The target was an S100/CaBP-9k-type calcium binding subdomain domain-containing protein from Poeciliinae.

Target sequence: MLRTDQCVDEPKLSPYSELEKAINTLVSQFHSASADNSPTLKTEEFKGLLSSNMPNLVKGINTEQGLGEIMRKMGVADGEGISFKHFWSLIESVASNQHNLLSQAGSSCNCILL

Starting minibinder: MSMEELIKLYEEAARAAERGEDPEKILERLRNIYAEAREMFDALTDEVDELLANGDPGVEAAMEEEAYVGRFMMRVLRLYLMVREKLRAAQ

Predicted structure:
Amino acid sequence: MLRTDQCVDEPKLSPYSELEKAINTLVSQFHSASADNSPTLKTEEFKGLLSSNMPNLVKGINTEQGLGEIMRKMGVADGEGISFKHFWSLIESVASNQHNLLSQAGSSCNCILL
Amino acid sequence: MSMEELIKLYEEAARAAERGEDPEKILERLRNIYAEAREMFDALTDEVDELLANGDPGVEAAMEEEAYVGRFMMRVLRLYLMVREKLRAAQ
């Protein structure tokens, strides 16, 4: 609720707000990125998705090392395809900015998704 | 629980936050709202995957619902982070 004495009808725009607006596109793009309609993406498909839709996030992941680090933080096991659940964990991390979900190990369960 | 009910709970938590009510209780409420929404979201993700595999034209509507729940979850997360930051700043 906004009081009449406040000038702001909605939260100020921020990177988090921009992500909220992009959710429709991100959902659609993830599900269409799999060439074989698999529920998971191959590493190359995932890299393409990030480059096309989250360019500011991905400035540091053009290397195999940078992508591997992001995938590990998302909880993707070696050789595992990237599921939408993994992808959503990345979206949550981007929205948070200050979250290092791994350094908050006791908070990395379902309740940490906040 | 339905999205209508979750939105109502979110709005109540947002009003409580604006009034400066107990931030630890508000954080707990927002965590619960997010968890409930996430269960619905995961089910929608499974449905979208199935509809895509079957070539079902209903997938477009399912993806719209998935995106809608996703946007709601982001709003809940935003409020959670704002309340948590205020709590941390007070300590």
């Amino acid at each position: 609720m906004l009081r009449t004495d406040q000038c702001v009808d909605e939260p100020k725009l921020s990177p988090y707000s921009e992500l909220e607006k992009a959710i429709n596109t991100l959902v659609s793009q993830f599900h269409s990125a799999s060439a074989d309609n698999s529920p998971t993406l191959k590493t190359e498909e995932f890299k393409g998705l990030l480059s096309s839709n989250m360019p500011n996030l991905v400035k540091g992941i053009n290397t195999e090392q940078g992508l591997g680090e992001i995938m590990r933080k998302m909880g993707v096991a070696d050789g595992e395809g990237i599921s939408f659940k993994h992808f959503w964990s990345l979206i949550e991390s981007v929205a948070s900015n200050q979250h290092n979900l791994l350094s908050q190990a006791g908070s990395s369960c379902n309740c940490i998704l906040l | 629980m339905s999205m209508e009910e979750l939105i109502k709970l979110y709005e109540e938590a947002a009003r409580a936050a604006e009034r400066g009510e107990d931030p630890e209780k508000i954080l707990e409420r927002l965590r619960n709202i997010y968890a409930e929404a996430r269960e619905m979201f995961d089910a929608l993700t499974d449905e979208v995957d199935e509809l895509l595999a079957n070539g079902d034209p209903g997938v477009e509507a399912a993806m719209e619902e998935e995106a809608y729940v996703g946007r709601f979850m982001m709003r809940v997360l935003r409020l959670y982070l704002m309340v948590r930051e205020k709590l941390r700043a007070a300590q």

All structures and outcomes here were computed, and none has been tested in the lab.

The first variant was M74I/R78L, in binder helix 3. M74 had rested against target E20, I23, W88 and I91, while R78 hydrogen-bonded to target S17. Predicted binding was greatly reduced, so the starting design remained the parent. No reliable pose emerged. Branched isoleucine may have fitted less well than flexible methionine, but either substitution could have been responsible.

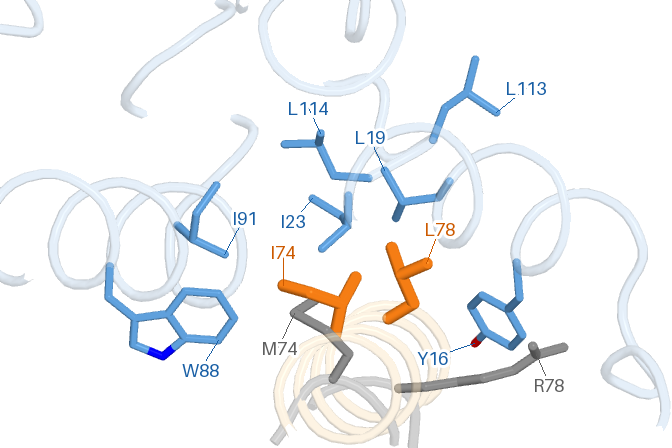
M74I/R78L near target Y16, I23, W88 and I91, with old side chains gray, new ones orange and target residues blue. Dashes in these pictures mark polar contacts in a single prediction; the text counts only contacts that most of the models share.

D49Y/V76L replaced an aspartate lying against target loop residue P39 and a valine with no lasting target contact. Predicted binding was sharply reduced. The binder could not be placed with confidence, so crowding of the loop by tyrosine is only a guess.

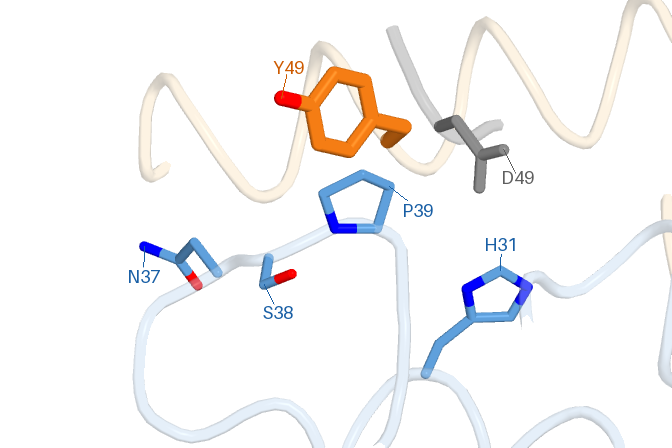
D49Y beside target H31, N37, S38 and P39.

L52I/M63I changed two residues that both touched target H31. Predicted binding improved greatly, and this variant became the parent. Both isoleucines kept that contact, I52 also reached target N37, and in the shifted pose binder D42 met target K85. The more compact hydrophobic side chains may have seated better around the histidine ring, though neither was tested alone.

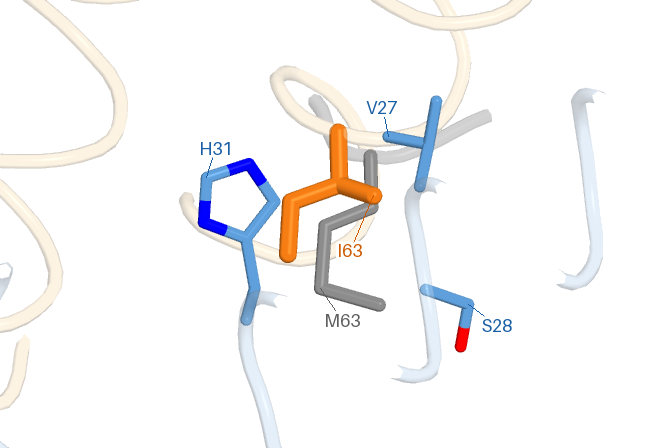
M63I with target V27, S28 and H31.

Next came M74W/L81F. In the new parent, M74 contacted target I23, W88 and I91, and L81 lay against target H99 with a backbone hydrogen bond. Predicted binding was reduced. W74 hydrogen-bonded to the backbone of target Y16 and added target L19, E20 and A95, but lost W88. F81 touched target A95, S96 and H99. The broader contact perhaps failed to make up for a shifted pose and the lost methionine–tryptophan packing.

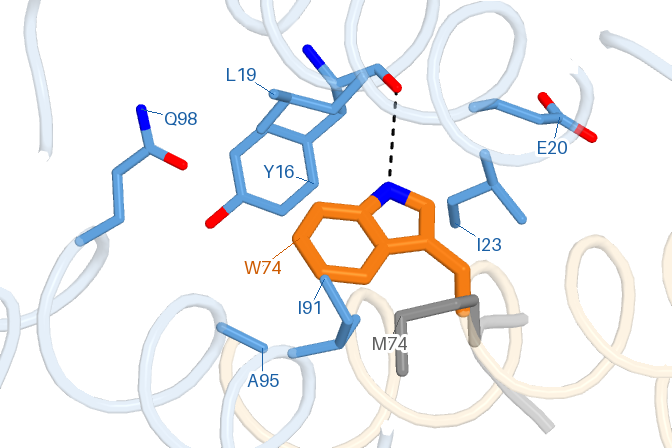
M74W among target Y16, L19, E20, I23, I91 and A95.

R75E/R78K altered the arginine that formed a salt bridge with target E20 and the one leaning on target Y16. The result was strongly reduced predicted binding. E75 only grazed Y16, K78 had no stable partner, and binder I52 and A67 lost target N37 and N24, respectively. Swapping a favorable charge pair for two acids was a likely cost.

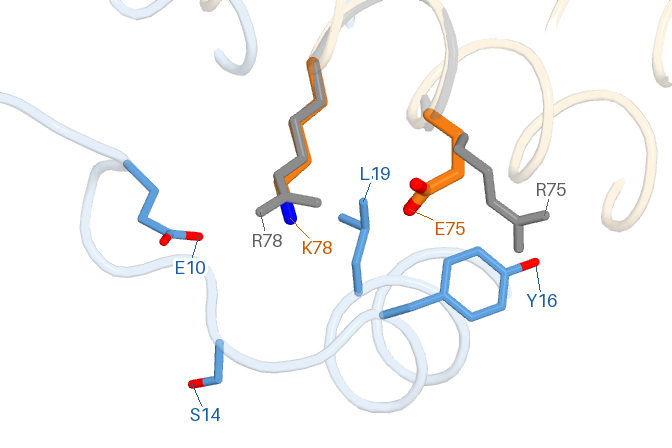
R75E/R78K near target E10, S14, Y16 and L19, with the old binder overlaid on the new pose.

D42K/R75E reversed two charges, at D42 beside target K85 and at R75 opposite target E20. Predicted binding was again greatly reduced. The binder adopted a different pose, with K42 against target L114 and E75 near the similarly charged target E92. Both reversals probably worked against the original arrangement, in which each residue faced an opposite charge.

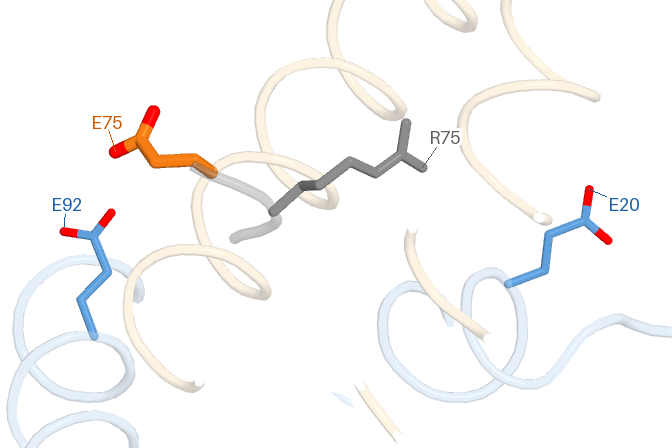
R75E with target E20 and E92.

In R71H/M74F, both original residues touched target I23, and M74 also reached target W88 and I91. Predicted binding was markedly reduced. H71 contacted target E20 and I23, while F74 settled among target L19, E20, I23 and A95. Binder L81 lost its packing against target H99. The rigid phenyl ring apparently could not follow methionine's path toward W88 and I91, although H71 may have contributed.

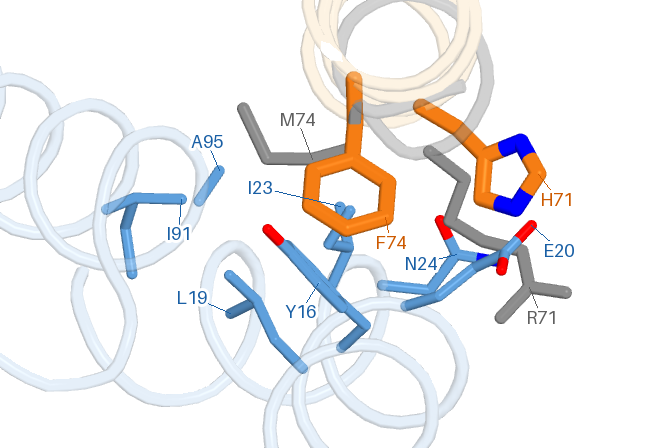
R71H/M74F among target L19, E20, I23, I91 and A95.

M74Y/R78L changed the same methionine along with the arginine resting on target Y16. This pair reduced predicted binding by a wide margin. The pose shifted, L78 still touched Y16, and Y74 hydrogen-bonded to that residue's backbone while losing target W88 and I91. All three aromatics at binder position 74 thus lost W88, which suggests a shape mismatch, though each came with a second substitution.

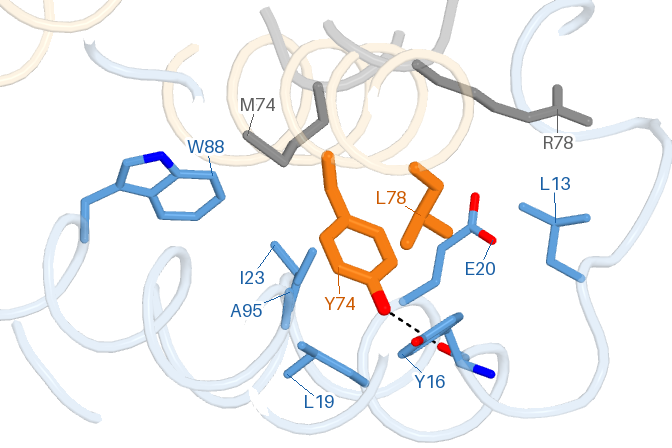
M74Y/R78L near target Y16, L19, E20, I23, W88 and A95.

D49W/L81Y put large rings at the positions touching target P39 and H99. Predicted binding was reduced. W49 spread across target F30, H31, S38 and P39 and hydrogen-bonded to H31, while Y81 met target S96 instead of H99. As the pose moved, binder T45 and D46 lost target K85, breaking a salt bridge, and I52 lost H31. The rings seemed to gain contacts at their neighbors' expense.

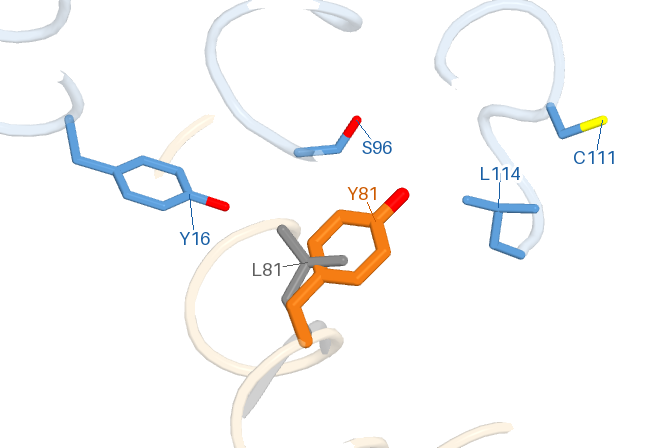
L81Y near target Y16, S96, C111 and L114, with the old binder overlaid on the new pose.

D42V/L81R removed the acid next to target K85 and replaced the leucine on target H99. Predicted binding was essentially unchanged, and the parent was kept. V42 only brushed K85, and R81 hydrogen-bonded to the backbone of target A95. In the shifted pose, binder I52 traded target N37 for P39, and M74 traded target I91 for L19. Gains and losses may have canceled.

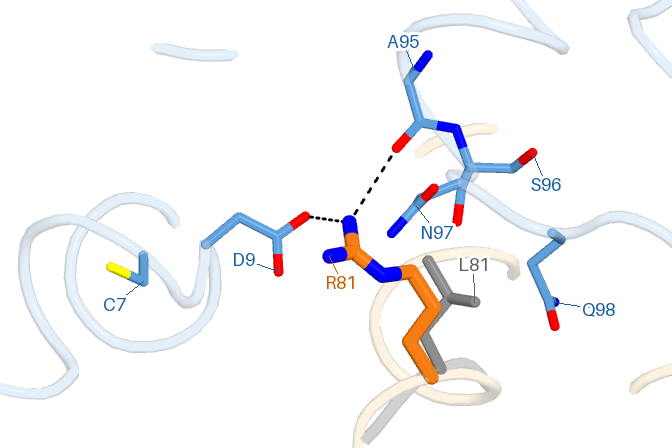
L81R near target A95, S96, N97 and Q98, with the old binder overlaid on the new pose.

F41M/E85D changed a phenylalanine seated against target F84 and W88 and a glutamate that scarcely reached target H99. Predicted binding improved, and both substitutions were carried forward. M41 kept both aromatic partners and D85 hydrogen-bonded to H99, although the pose shifted and binder T45 lost target K85. The shorter acid may have been better placed for the histidine, or methionine may have adapted more easily to the two rings.

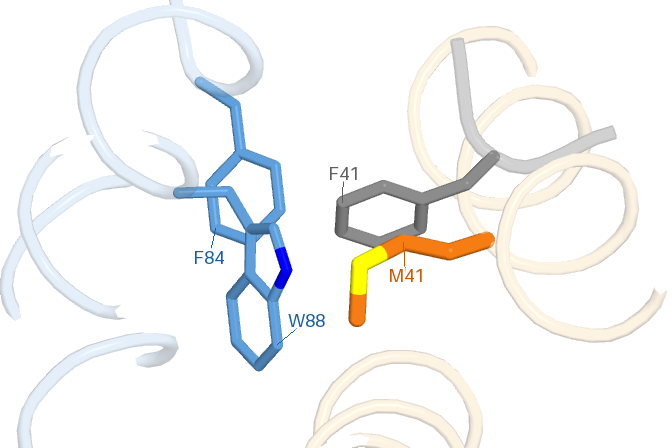
F41M against target F84 and W88.

E66A/Y68H followed. E66 had contacted target V27, H31 and F84 and hydrogen-bonded to H31, while Y68 touched target C7 and bonded to the backbone of target Q6. Predicted binding was severely reduced. A66 retained only F84, H68 made no consistent contact, and binder Y34, M41 and V48 each lost an interaction as the pose moved. Alanine presumably lacked both the reach and the hydrogen-bonding group of glutamate, though losing the tyrosine could also have mattered.

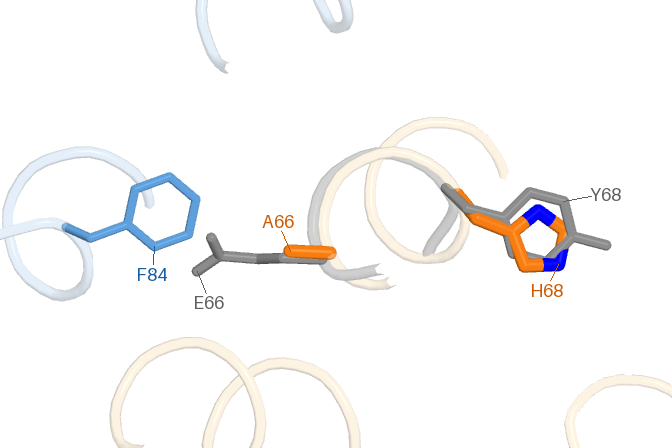
E66A/Y68H and target F84, with the old binder overlaid on the new pose.

D49F/L81R returned to the residues touching target P39 and H99. Predicted binding was greatly reduced, with no dependable pose to interpret. L81R had been tolerated alongside D42V in an earlier parent, whereas every variant with an aromatic at binder position 49 fared poorly, making F49 the likelier cause.

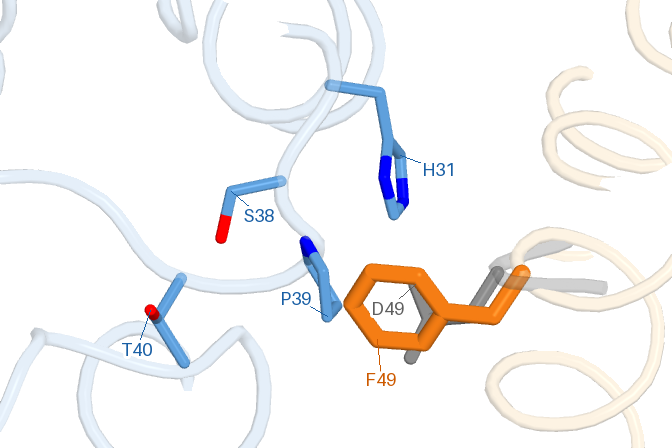
D49F near target H31, S38, P39 and T40, with the variant overlaid on the parent's pose.

R38L/A90L replaced an arginine salt-bridged to target E92 and an alanine with no regular target contact. Predicted binding improved, making this the parent. Neither leucine engaged the target consistently, so the contacts did not explain the gain. The salt bridge was apparently dispensable in this background.

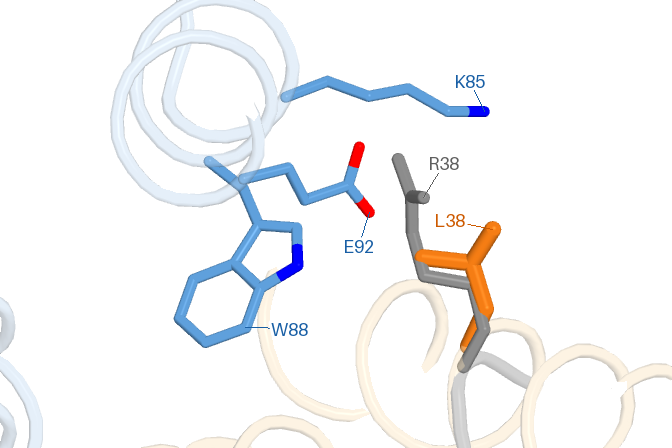
R38L with target K85, W88 and E92.

T45D/I52P changed two residues of binder helix 2, which touched target F84 and N37, respectively. Predicted binding was reduced. D45 kept F84 and hydrogen-bonded to target H31, but P52 lost contact and binder E66 no longer packed against H31. Proline may have disturbed the helix, and the new acid may have competed with E66 for the histidine.

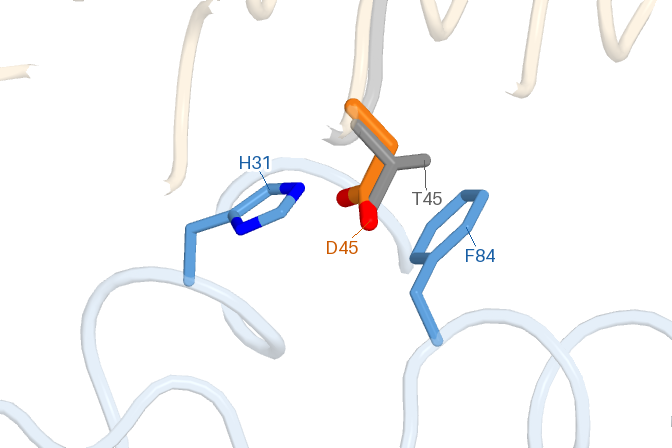
T45D beside target H31 and F84.

V48S/E66D trimmed two residues lying against target H31, with E66 also spanning target V27 and F84. Predicted binding was strongly reduced. S48 hardly reached H31, and D66 kept the hydrogen bond to it but lost the packing. Together with the E66A variant, this suggested that glutamate's length mattered and that the hydrogen bond alone was not enough.

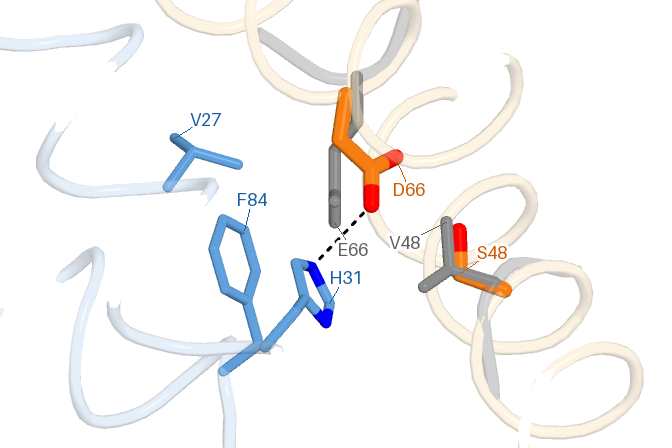
V48S/E66D with target V27, H31 and F84.

The best design came from the R38L/A90L variant and carried R38L/F41M/L52I/M63I/E85D/A90L in all. Its predicted binding was greatly improved over the start, and its interface was modelled with confidence.

Final sequence: MSMEELIKLYEEAARAAERGEDPEKILERLRNIYAEALEMMDALTDEVDELIANGDPGVEAAIEEEAYVGRFMMRVLRLYLMVRDKLRALQ

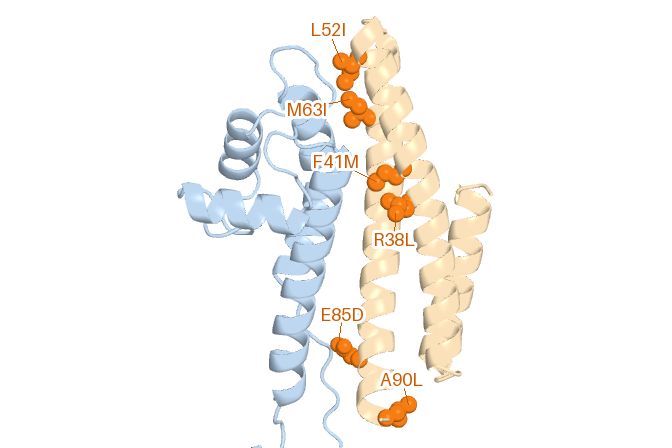
The final complex, with the target pale blue, the binder pale orange and side chains that differ from the start as orange spheres.

The predictions favored medium-sized hydrophobic side chains along binder helices 2 and 3: M41 against target F84 and W88, M73 against W88, and M74 across target I23, W88 and I91. Around target H31 and N37, they favored compact V48, I52 and I63, together with E66, which supplied both packing and a hydrogen bond. The preferred polar contacts paired binder Y34 with target W88 and E92, D42 with target K85, R78 with target Y16, R84 with target N100, and D85 with target H99 and S103.

The predictions argued against aromatics at binder positions 49, 74 and 81, an acid at 75, shorter side chains at 66, and proline at 52. Because the substitutions came in pairs, each of these preferences is an inference. Overall, preserving the fit around target H31, F84 and W88 served predicted binding better than adding bulk to reach more residues.